# Editing a minibinder against SsgA

A tryptophan lies among the strand residues that form this site on SsgA, a Streptomyces sporulation and cell division protein, with a proline-rich loop nearby. Nothing was measured at the bench: all structures and outcomes here were computed.

Target sequence: MRDPVTSWNETRPARGDLCPRLTLTVLVLVDGEAVPFHTRFDYDRDDPLAVRMAFLDAPDPARPWVFSRDLLYAGLHAPAGDGAVRVRPPCRCHSPTMARILLHGGRSAAALYVPAAELHDWLEGTYAAVRAGEEASRLRVDDMLRRLVRGG

Starting binder, 75 residues: MTKEEYLKSIQESKDFLEDNREELKKQGIPDSSIDEVKKNLDDIAANADGVDYELGKKLIDYGIFLWILYWPSLQ

Predicted complex (target, then binder):
Amino acid sequence: MRDPVTSWNETRPARGDLCPRLTLTVLVLVDGEAVPFHTRFDYDRDDPLAVRMAFLDAPDPARPWVFSRDLLYAGLHAPAGDGAVRVRPPCRCHSPTMARILLHGGRSAAALYVPAAELHDWLEGTYAAVRAGEEASRLRVDDMLRRLVRGG
Amino acid sequence: MTKEEYLKSIQESKDFLEDNREELKKQGIPDSSIDEVKKNLDDIAANADGVDYELGKKLIDYGIFLWILYWPSLQ
């Protein structure tokens, strides 16, 4: 039963389909060879700054890869990132329909070619679930609570 | 590629992980994660019937490469 004194100035998204997982074929390119992996993208409202990707047909641990949501979204529109993870939008020189997630570690590198339109539409769904700006306010509250507990 | 060659390639991947365990640990990959990948390779080998063996080998090889490459970001 809804509390009659509660002020509702927020629109709550529909449950059930708010952030369904996204299954995509991602092409992994190393030294000119492209290998298609099935992947699954997940978004957890309780970790609102992050997007999780798992390779479904690789032997790696059952631990998802974590990307910044904002980095992925920005990289679908213009070059984003300057560290170990960089994201680039579709372009004629690589692919008109696929974005690239560029991974660098030590002397090694890899490119993940991800269908840009599908990832974009899915990310829009994550922003409908947790709007830009709302994730920052949520994290500030969590930080305040941790400081109170830790005496800081 | 035959099933037998595929299964041998999976064993070679397991041997690679064990032979390089200490180097992987120096890169920050814990024993438990290495052991989990080896267990997953066993499961893949147990389900090898009807698999596209050429593609399967590439998925394993590139999957291990990506796992090692990305591990620092999983921290």
């Amino acid at each position: 039963m809804r509390d009659p004194v509660t002020s509702w100035n927020e629109t709550r998204p529909a449950r059930g389909d708010l952030c369904p997982r996204l299954t995509l074929t991602v092409l992994v390119l190393v030294d000119g060879e492209a290998v298609p992996f099935h992947t699954r993208f997940d978004y957890d409202r309780d970790d609102p700054l992050a997007v999780r990707m798992a390779f479904l047909d690789a032997p790696d641990p059952a631990r998802p890869w974590v990307f910044s949501r904002d980095l992925l979204y920005a990289g679908l529109h213009a070059p984003a990132g300057d560290g170990a993870v960089r994201v680039r939008p579709p372009c004629r020189c690589h692919s008109p329909t696929m974005a690239r997630i560029l991974l660098h570690g030590g002397r090694s590198a890899a490119a993940l070619y991800v269908p840009a339109a599908e990832l974009h539409d899915w990310l829009e769904g994550t922003y409908a679930a947790v709007r830009a700006g709302e994730e920052a306010s949520r994290l500030r509250v969590d930080d305040m609570l941790r400081r109170l507990v830790r005496g800081g | 590629m035959t099933k037998e060659e595929y299964l041998k390639s999976i064993q070679e991947s397991k041997d690679f992980l064990e032979d390089n365990r200490e180097e992987l640990k120096k890169q920050g990959i814990p024993d438990s994660s290495i052991d989990e990948v080896k267990k997953n390779l066993d499961d893949i080998a147990a389900n090898a019937d009807g698999v596209d063996y050429e593609l399967g080998k590439k998925l394993i090889d590139y999957g291990i490469f990506l796992w090692i490459l990305y591990w620092p970001s999983l921290q």

Initially, binder helix 2 lay against the target loop at P59, D60 and P61, while helix 3 crossed target V28, V35, F37, F55 and W65. Each candidate was built from the best design so far, the incumbent, and compared with it. Edits always refer to binder residues.

## 1. V37->F + N40->Q

V37->F + N40->Q scored far below the starting design. V37 had rested on target P59, D60 and P61, and N40 had hydrogen-bonded to that loop's backbone. The larger side chains may have fitted poorly, but the candidate had no reliable pose to inspect.

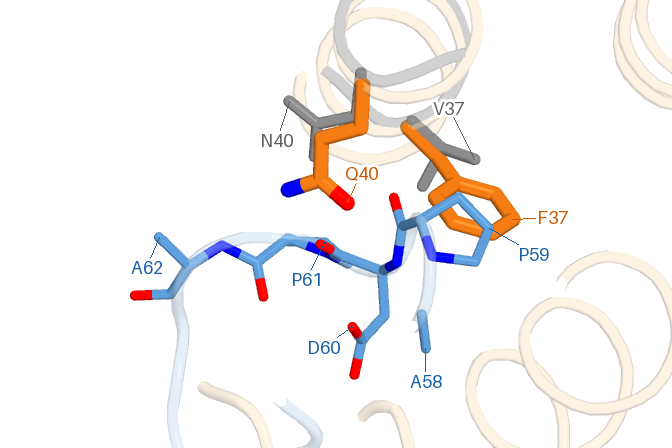
V37->F + N40->Q overlaid on the earlier pose near target P59, D60 and P61, with old side chains gray, new ones orange and target residues blue. Here and below, any dashes link polar atoms that lie close in one sampled model; only those that persist from model to model count as bonds in the text.

## 2. L66->Y + L74->F

With L66->Y + L74->F, the design fell far below the incumbent. Tyrosine gave up leucine's contacts with target V28 and F55, reaching L103 and the V66 backbone instead, while phenylalanine lost target W65. The whole binder shifted, suggesting that the original arrangement could not accommodate both rings.

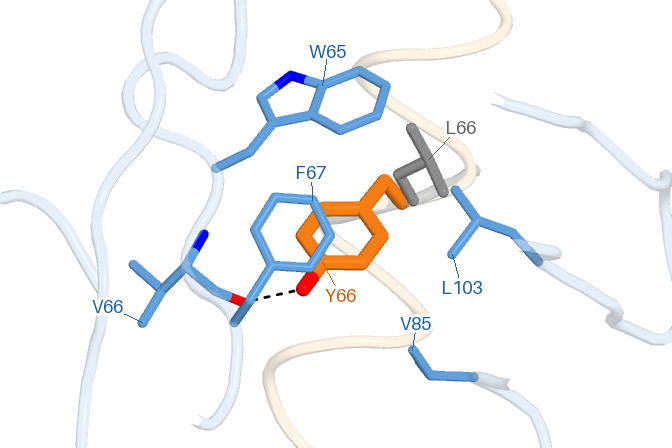
L66->Y near target W65, V66 and L103, with the old binder overlaid on the new pose.

## 3. E36->S + P72->Q

E36->S + P72->Q scored above the incumbent and replaced it. Serine lost glutamate's contact with target P61, while glutamine reached target G105, which proline had not steadily touched. Removing a helical proline, or a negative charge near target D60, may have helped; the two effects were not separated.

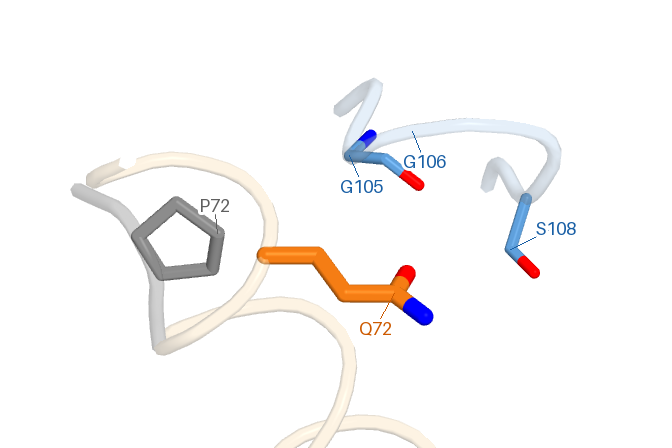
P72->Q near target G105 and S108, with the old binder overlaid on the new pose.

## 4. L55->V + L66->Y

The candidate carrying L55->V + L66->Y scored far below the incumbent. L55 had covered target P36, and L66 had touched target V28, F37 and F55. No dependable pose emerged, but a second loss involving tyrosine at 66 cast suspicion on that edit.

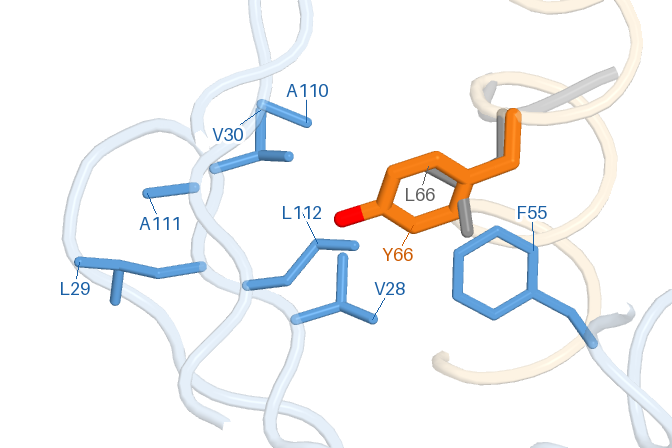
L66->Y overlaid on the earlier pose near target V28, F55 and A110.

## 5. V37->S + L69->W

V37->S + L69->W also landed far below the incumbent. Serine touched target P59 in place of D60. Tryptophan kept most of leucine's partners, trading target A109 for H104, but binder Q72 lost target G105. The bulky ring may have displaced its neighbours.

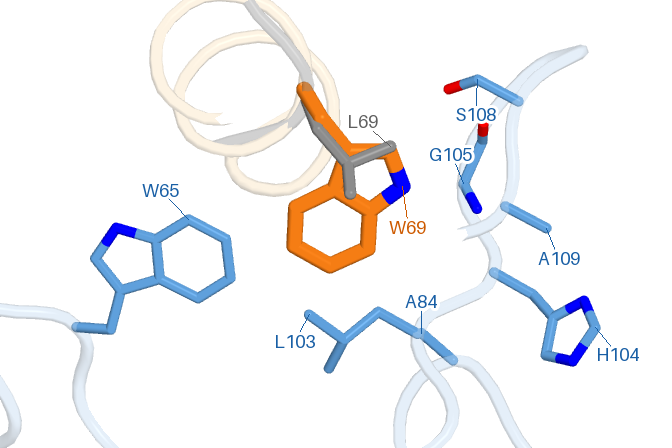
L69->W among target W65, L103, H104, G105 and S108.

## 6. N40->I + I64->Y

For N40->I + I64->Y, the score was far below the incumbent's. Isoleucine could not supply asparagine's side-chain hydrogen bond to the target P59 backbone, and tyrosine added bulk where I64 had only grazed that proline. The pose was too uncertain to establish a cause.

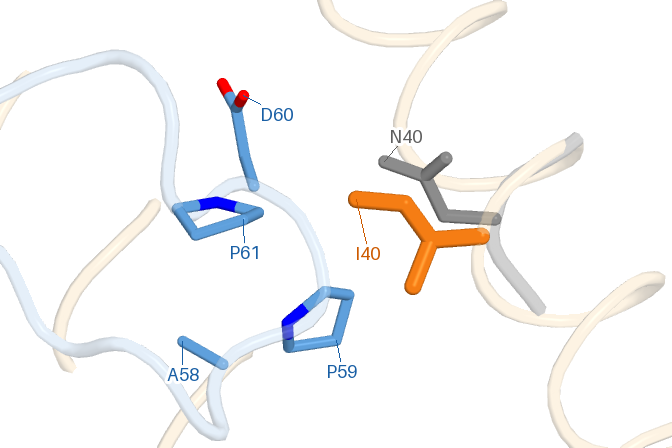
N40->I overlaid on the earlier pose beside target A58, P59, D60 and P61.

## 7. Y62->L + S73->Q

Y62->L + S73->Q scored below the incumbent. Leucine retained target V30, V35 and F37 but lost tyrosine's packing and hydrogen bond with E33. Position 73 touched target W65 before and after. The E33 loss was the clearest change, though not a demonstrated cause.

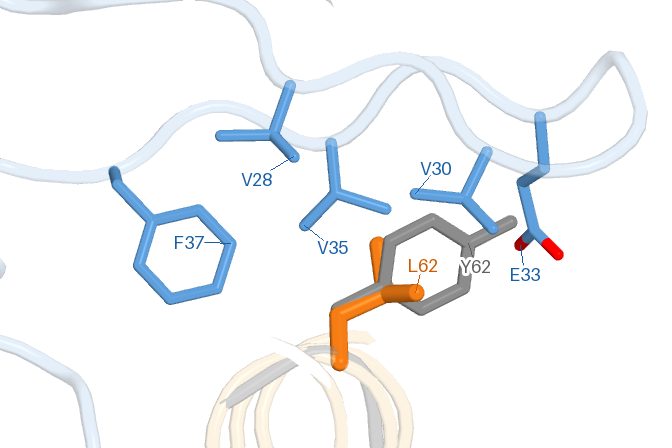
Y62->L near target V30, E33, V35 and F37.

## 8. N40->Y + Y70->W

N40->Y + Y70->W scored about level with the incumbent, which stayed. Tyrosine at 40 still touched target P59 but hydrogen-bonded to the D57 backbone instead. Tryptophan at 70 kept target R63 and W65 and added backbone hydrogen bonds to R63 and P64. Losses elsewhere, including binder L41 against target P59, may have offset these gains.

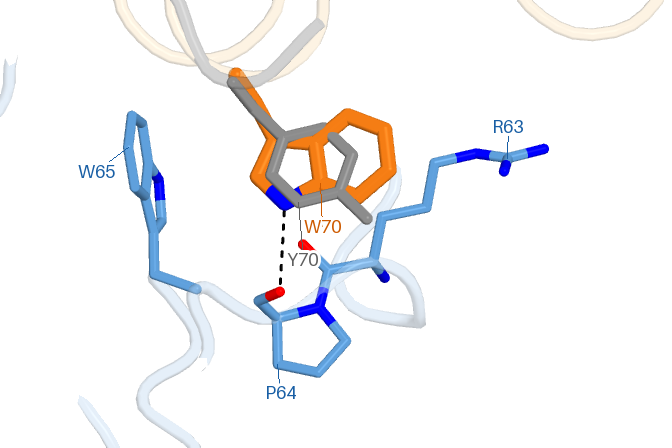
Y70->W beside target R63, P64 and W65.

## 9. K58->R + W71->M

K58->R + W71->M dropped the score far below the incumbent's. Arginine preserved lysine's salt bridge with target E33 and added a hydrogen bond to the A34 backbone. Methionine scarcely reached target R63, where tryptophan had packed. Aromatic rings pair well with arginine, so that loss was a plausible cause.

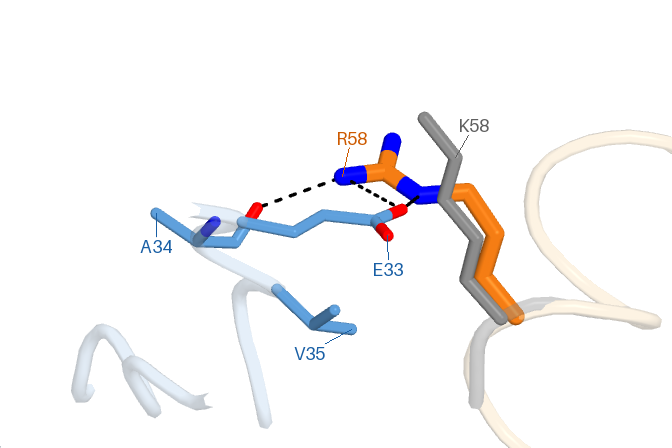
K58->R beside target E33, A34 and V35.

## 10. L55->F + L69->W

The pair L55->F + L69->W scored far below the incumbent. Phenylalanine remained on target P36, but tryptophan lost leucine's contacts with target G105 and A109. As in candidate 5, binder F65 also lost target A109, suggesting that this patch suited the smaller leucine.

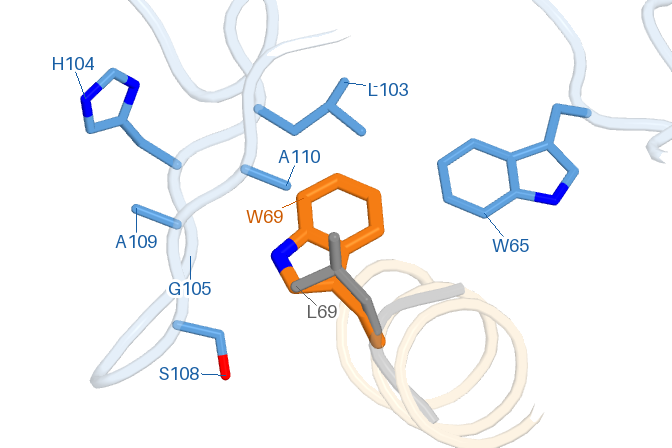
L69->W near target W65, L103, G105, S108 and A109.

## 11. N40->T + L66->I

N40->T + L66->I came in below the incumbent. Threonine preserved the hydrogen bond to the target P59 backbone, and isoleucine kept target V28, F37 and F55 while adding W65. These contacts did not explain the decline, although both new side chains branch near the backbone, which helices tend to disfavor.

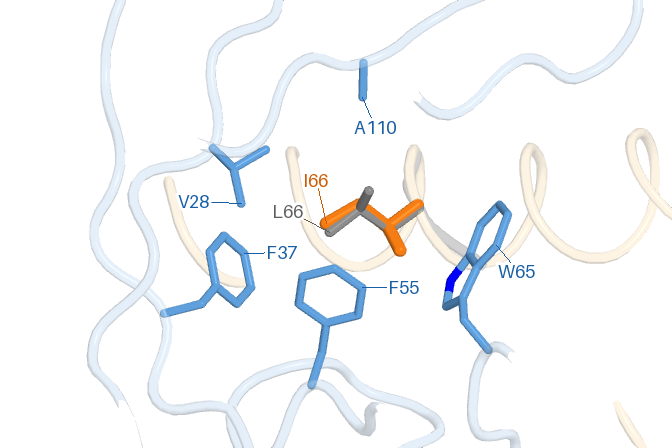
L66->I among target V28, F37, F55 and W65.

## 12. I44->Y + L66->F

I44->Y + L66->F scored far below the incumbent. Position 44, previously without a steady contact, gained target P59 and backbone hydrogen bonds to D57 and A58. Phenylalanine at 66 exchanged target F37 for A110 and L112. Binder L41 and L59 lost contacts, so the rings may have disturbed the surrounding fit.

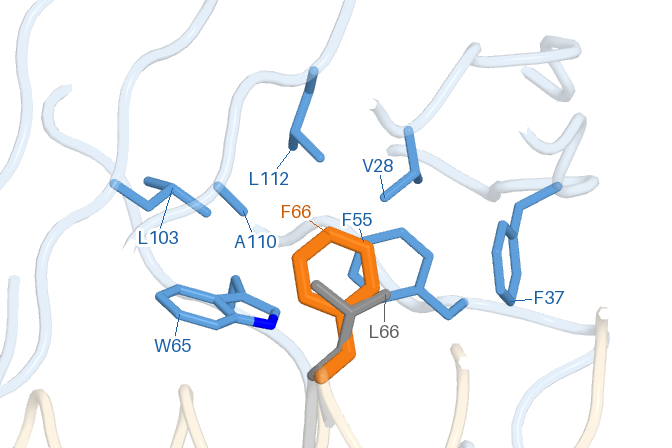
L66->F near target V28, F37, F55, A110 and L112.

## 13. L59->R + Y62->I

L59->R + Y62->I scored above the incumbent and was carried forward. Leucine at 59 had lain against acidic target D57; arginine formed a salt bridge with it and hydrogen-bonded to the P36 backbone, keeping F37 but losing V35. Isoleucine at 62 gave up target V30 and E33, kept V35 and F37, and gained V28. Both suited their surroundings chemically, and neither could be credited alone.

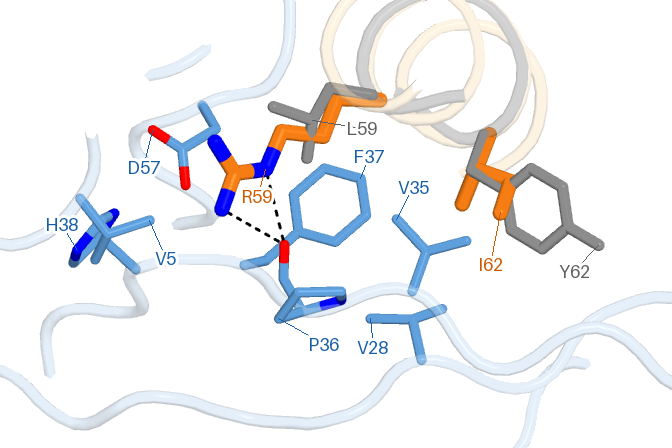
L59->R + Y62->I near target V28, V35, P36, F37 and D57.

## 14. R59->Q + I64->L

R59->Q + I64->L left the score essentially unchanged, and the incumbent stood. Glutamine lost the salt bridge to target D57 but kept the P36 backbone hydrogen bond. Leucine at 64 packed more fully against target P59. Either the salt bridge was dispensable or the new packing compensated.

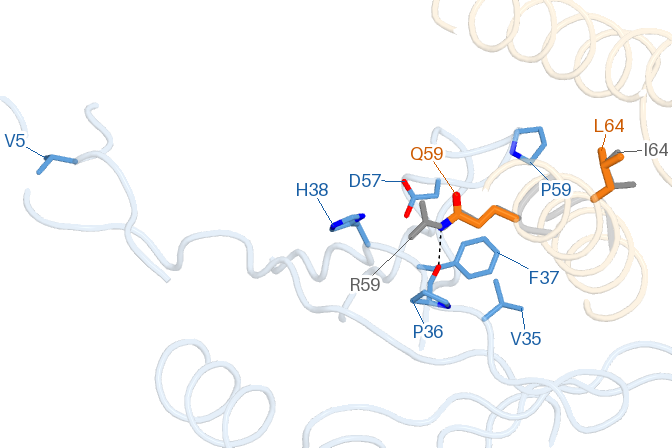
R59->Q + I64->L near target P36, F37, D57 and P59.

## 15. I62->Y + Q72->S

I62->Y + Q72->S roughly matched the incumbent and was not kept. Tyrosine retained isoleucine's partners and added backbone hydrogen bonds to target V30 and E33, while serine still touched target G105. This suggested that candidate 13's gain owed more to position 59 than to 62.

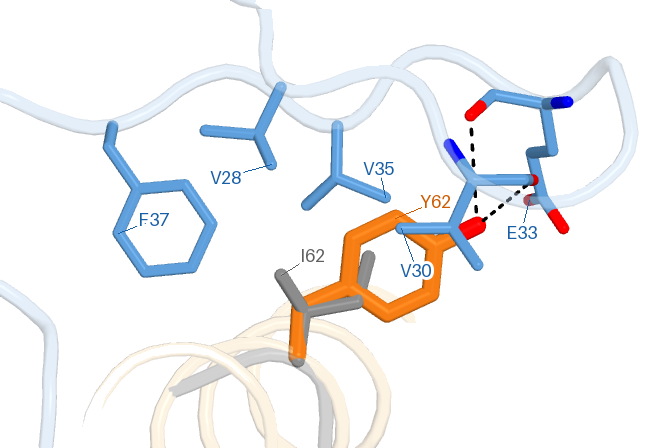
I62->Y near target V28, V30, E33, V35 and F37.

## 16. G63->L + L66->I

With G63->L + L66->I, the candidate scored far below the incumbent. Glycine had only brushed the target, whereas leucine packed against target F37, F55, D57 and P59. Isoleucine at 66 traded target V28 for W65. Binder L41, I44 and L55 all lost contacts, as though the added side chain had wedged the surfaces apart.

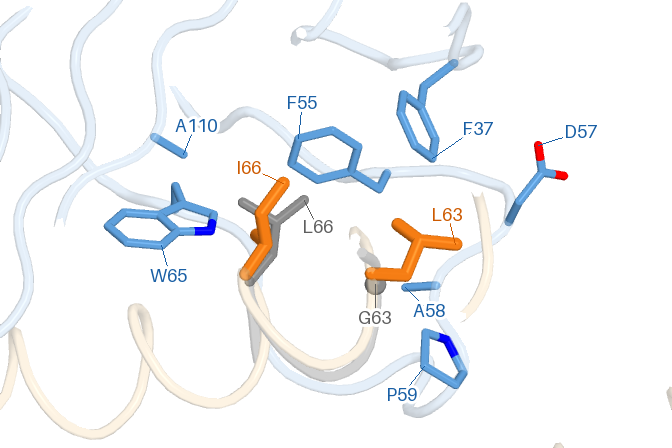
G63->L + L66->I near target F37, F55, D57, P59 and W65.

## What the predictions favor

Candidate 13 was the best design, carrying E36->S + P72->Q + L59->R + Y62->I. It scored far above the start, with a confidently predicted interface.

Final binder: MTKEEYLKSIQESKDFLEDNREELKKQGIPDSSIDSVKKNLDDIAANADGVDYELGKKRIDIGIFLWILYWQSLQ

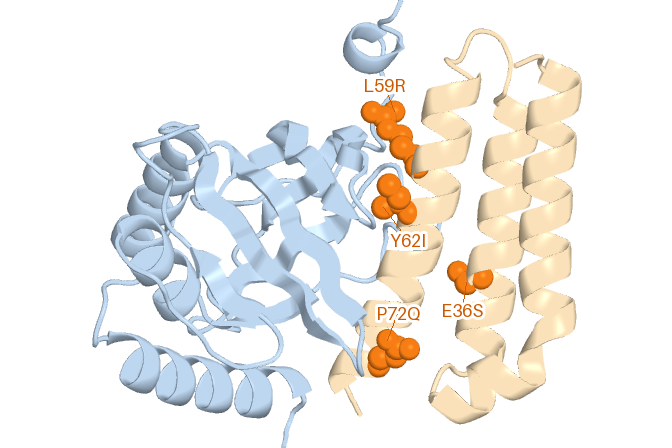
The final complex, with the target pale blue, the binder pale orange and side chains that differ from the start as orange spheres.

The predictions favored a compact hydrophobic core on binder helix 3: L66 against target V28 and F55, L69 against target W65 and L103, and isoleucine or tyrosine at 62 over target V35 and F37. Around it, the best design used K58 opposite target E33, W71 against target R63, and a polar residue at 72 beside target G105. At 59, the predictions favored a long hydrogen-bond donor, arginine or glutamine, reaching the target P36 backbone. On helix 2, V37, L41 and I44 cradled target P59, while N40 hydrogen-bonded to its backbone.

The edits to avoid were aromatics or isoleucine at 66, tryptophan at 69 and, more tentatively, bulk at 63 or replacement of V37 or W71. Because edits always came in pairs, each preference remained an inference, but extra contacts alone often brought no predicted gain.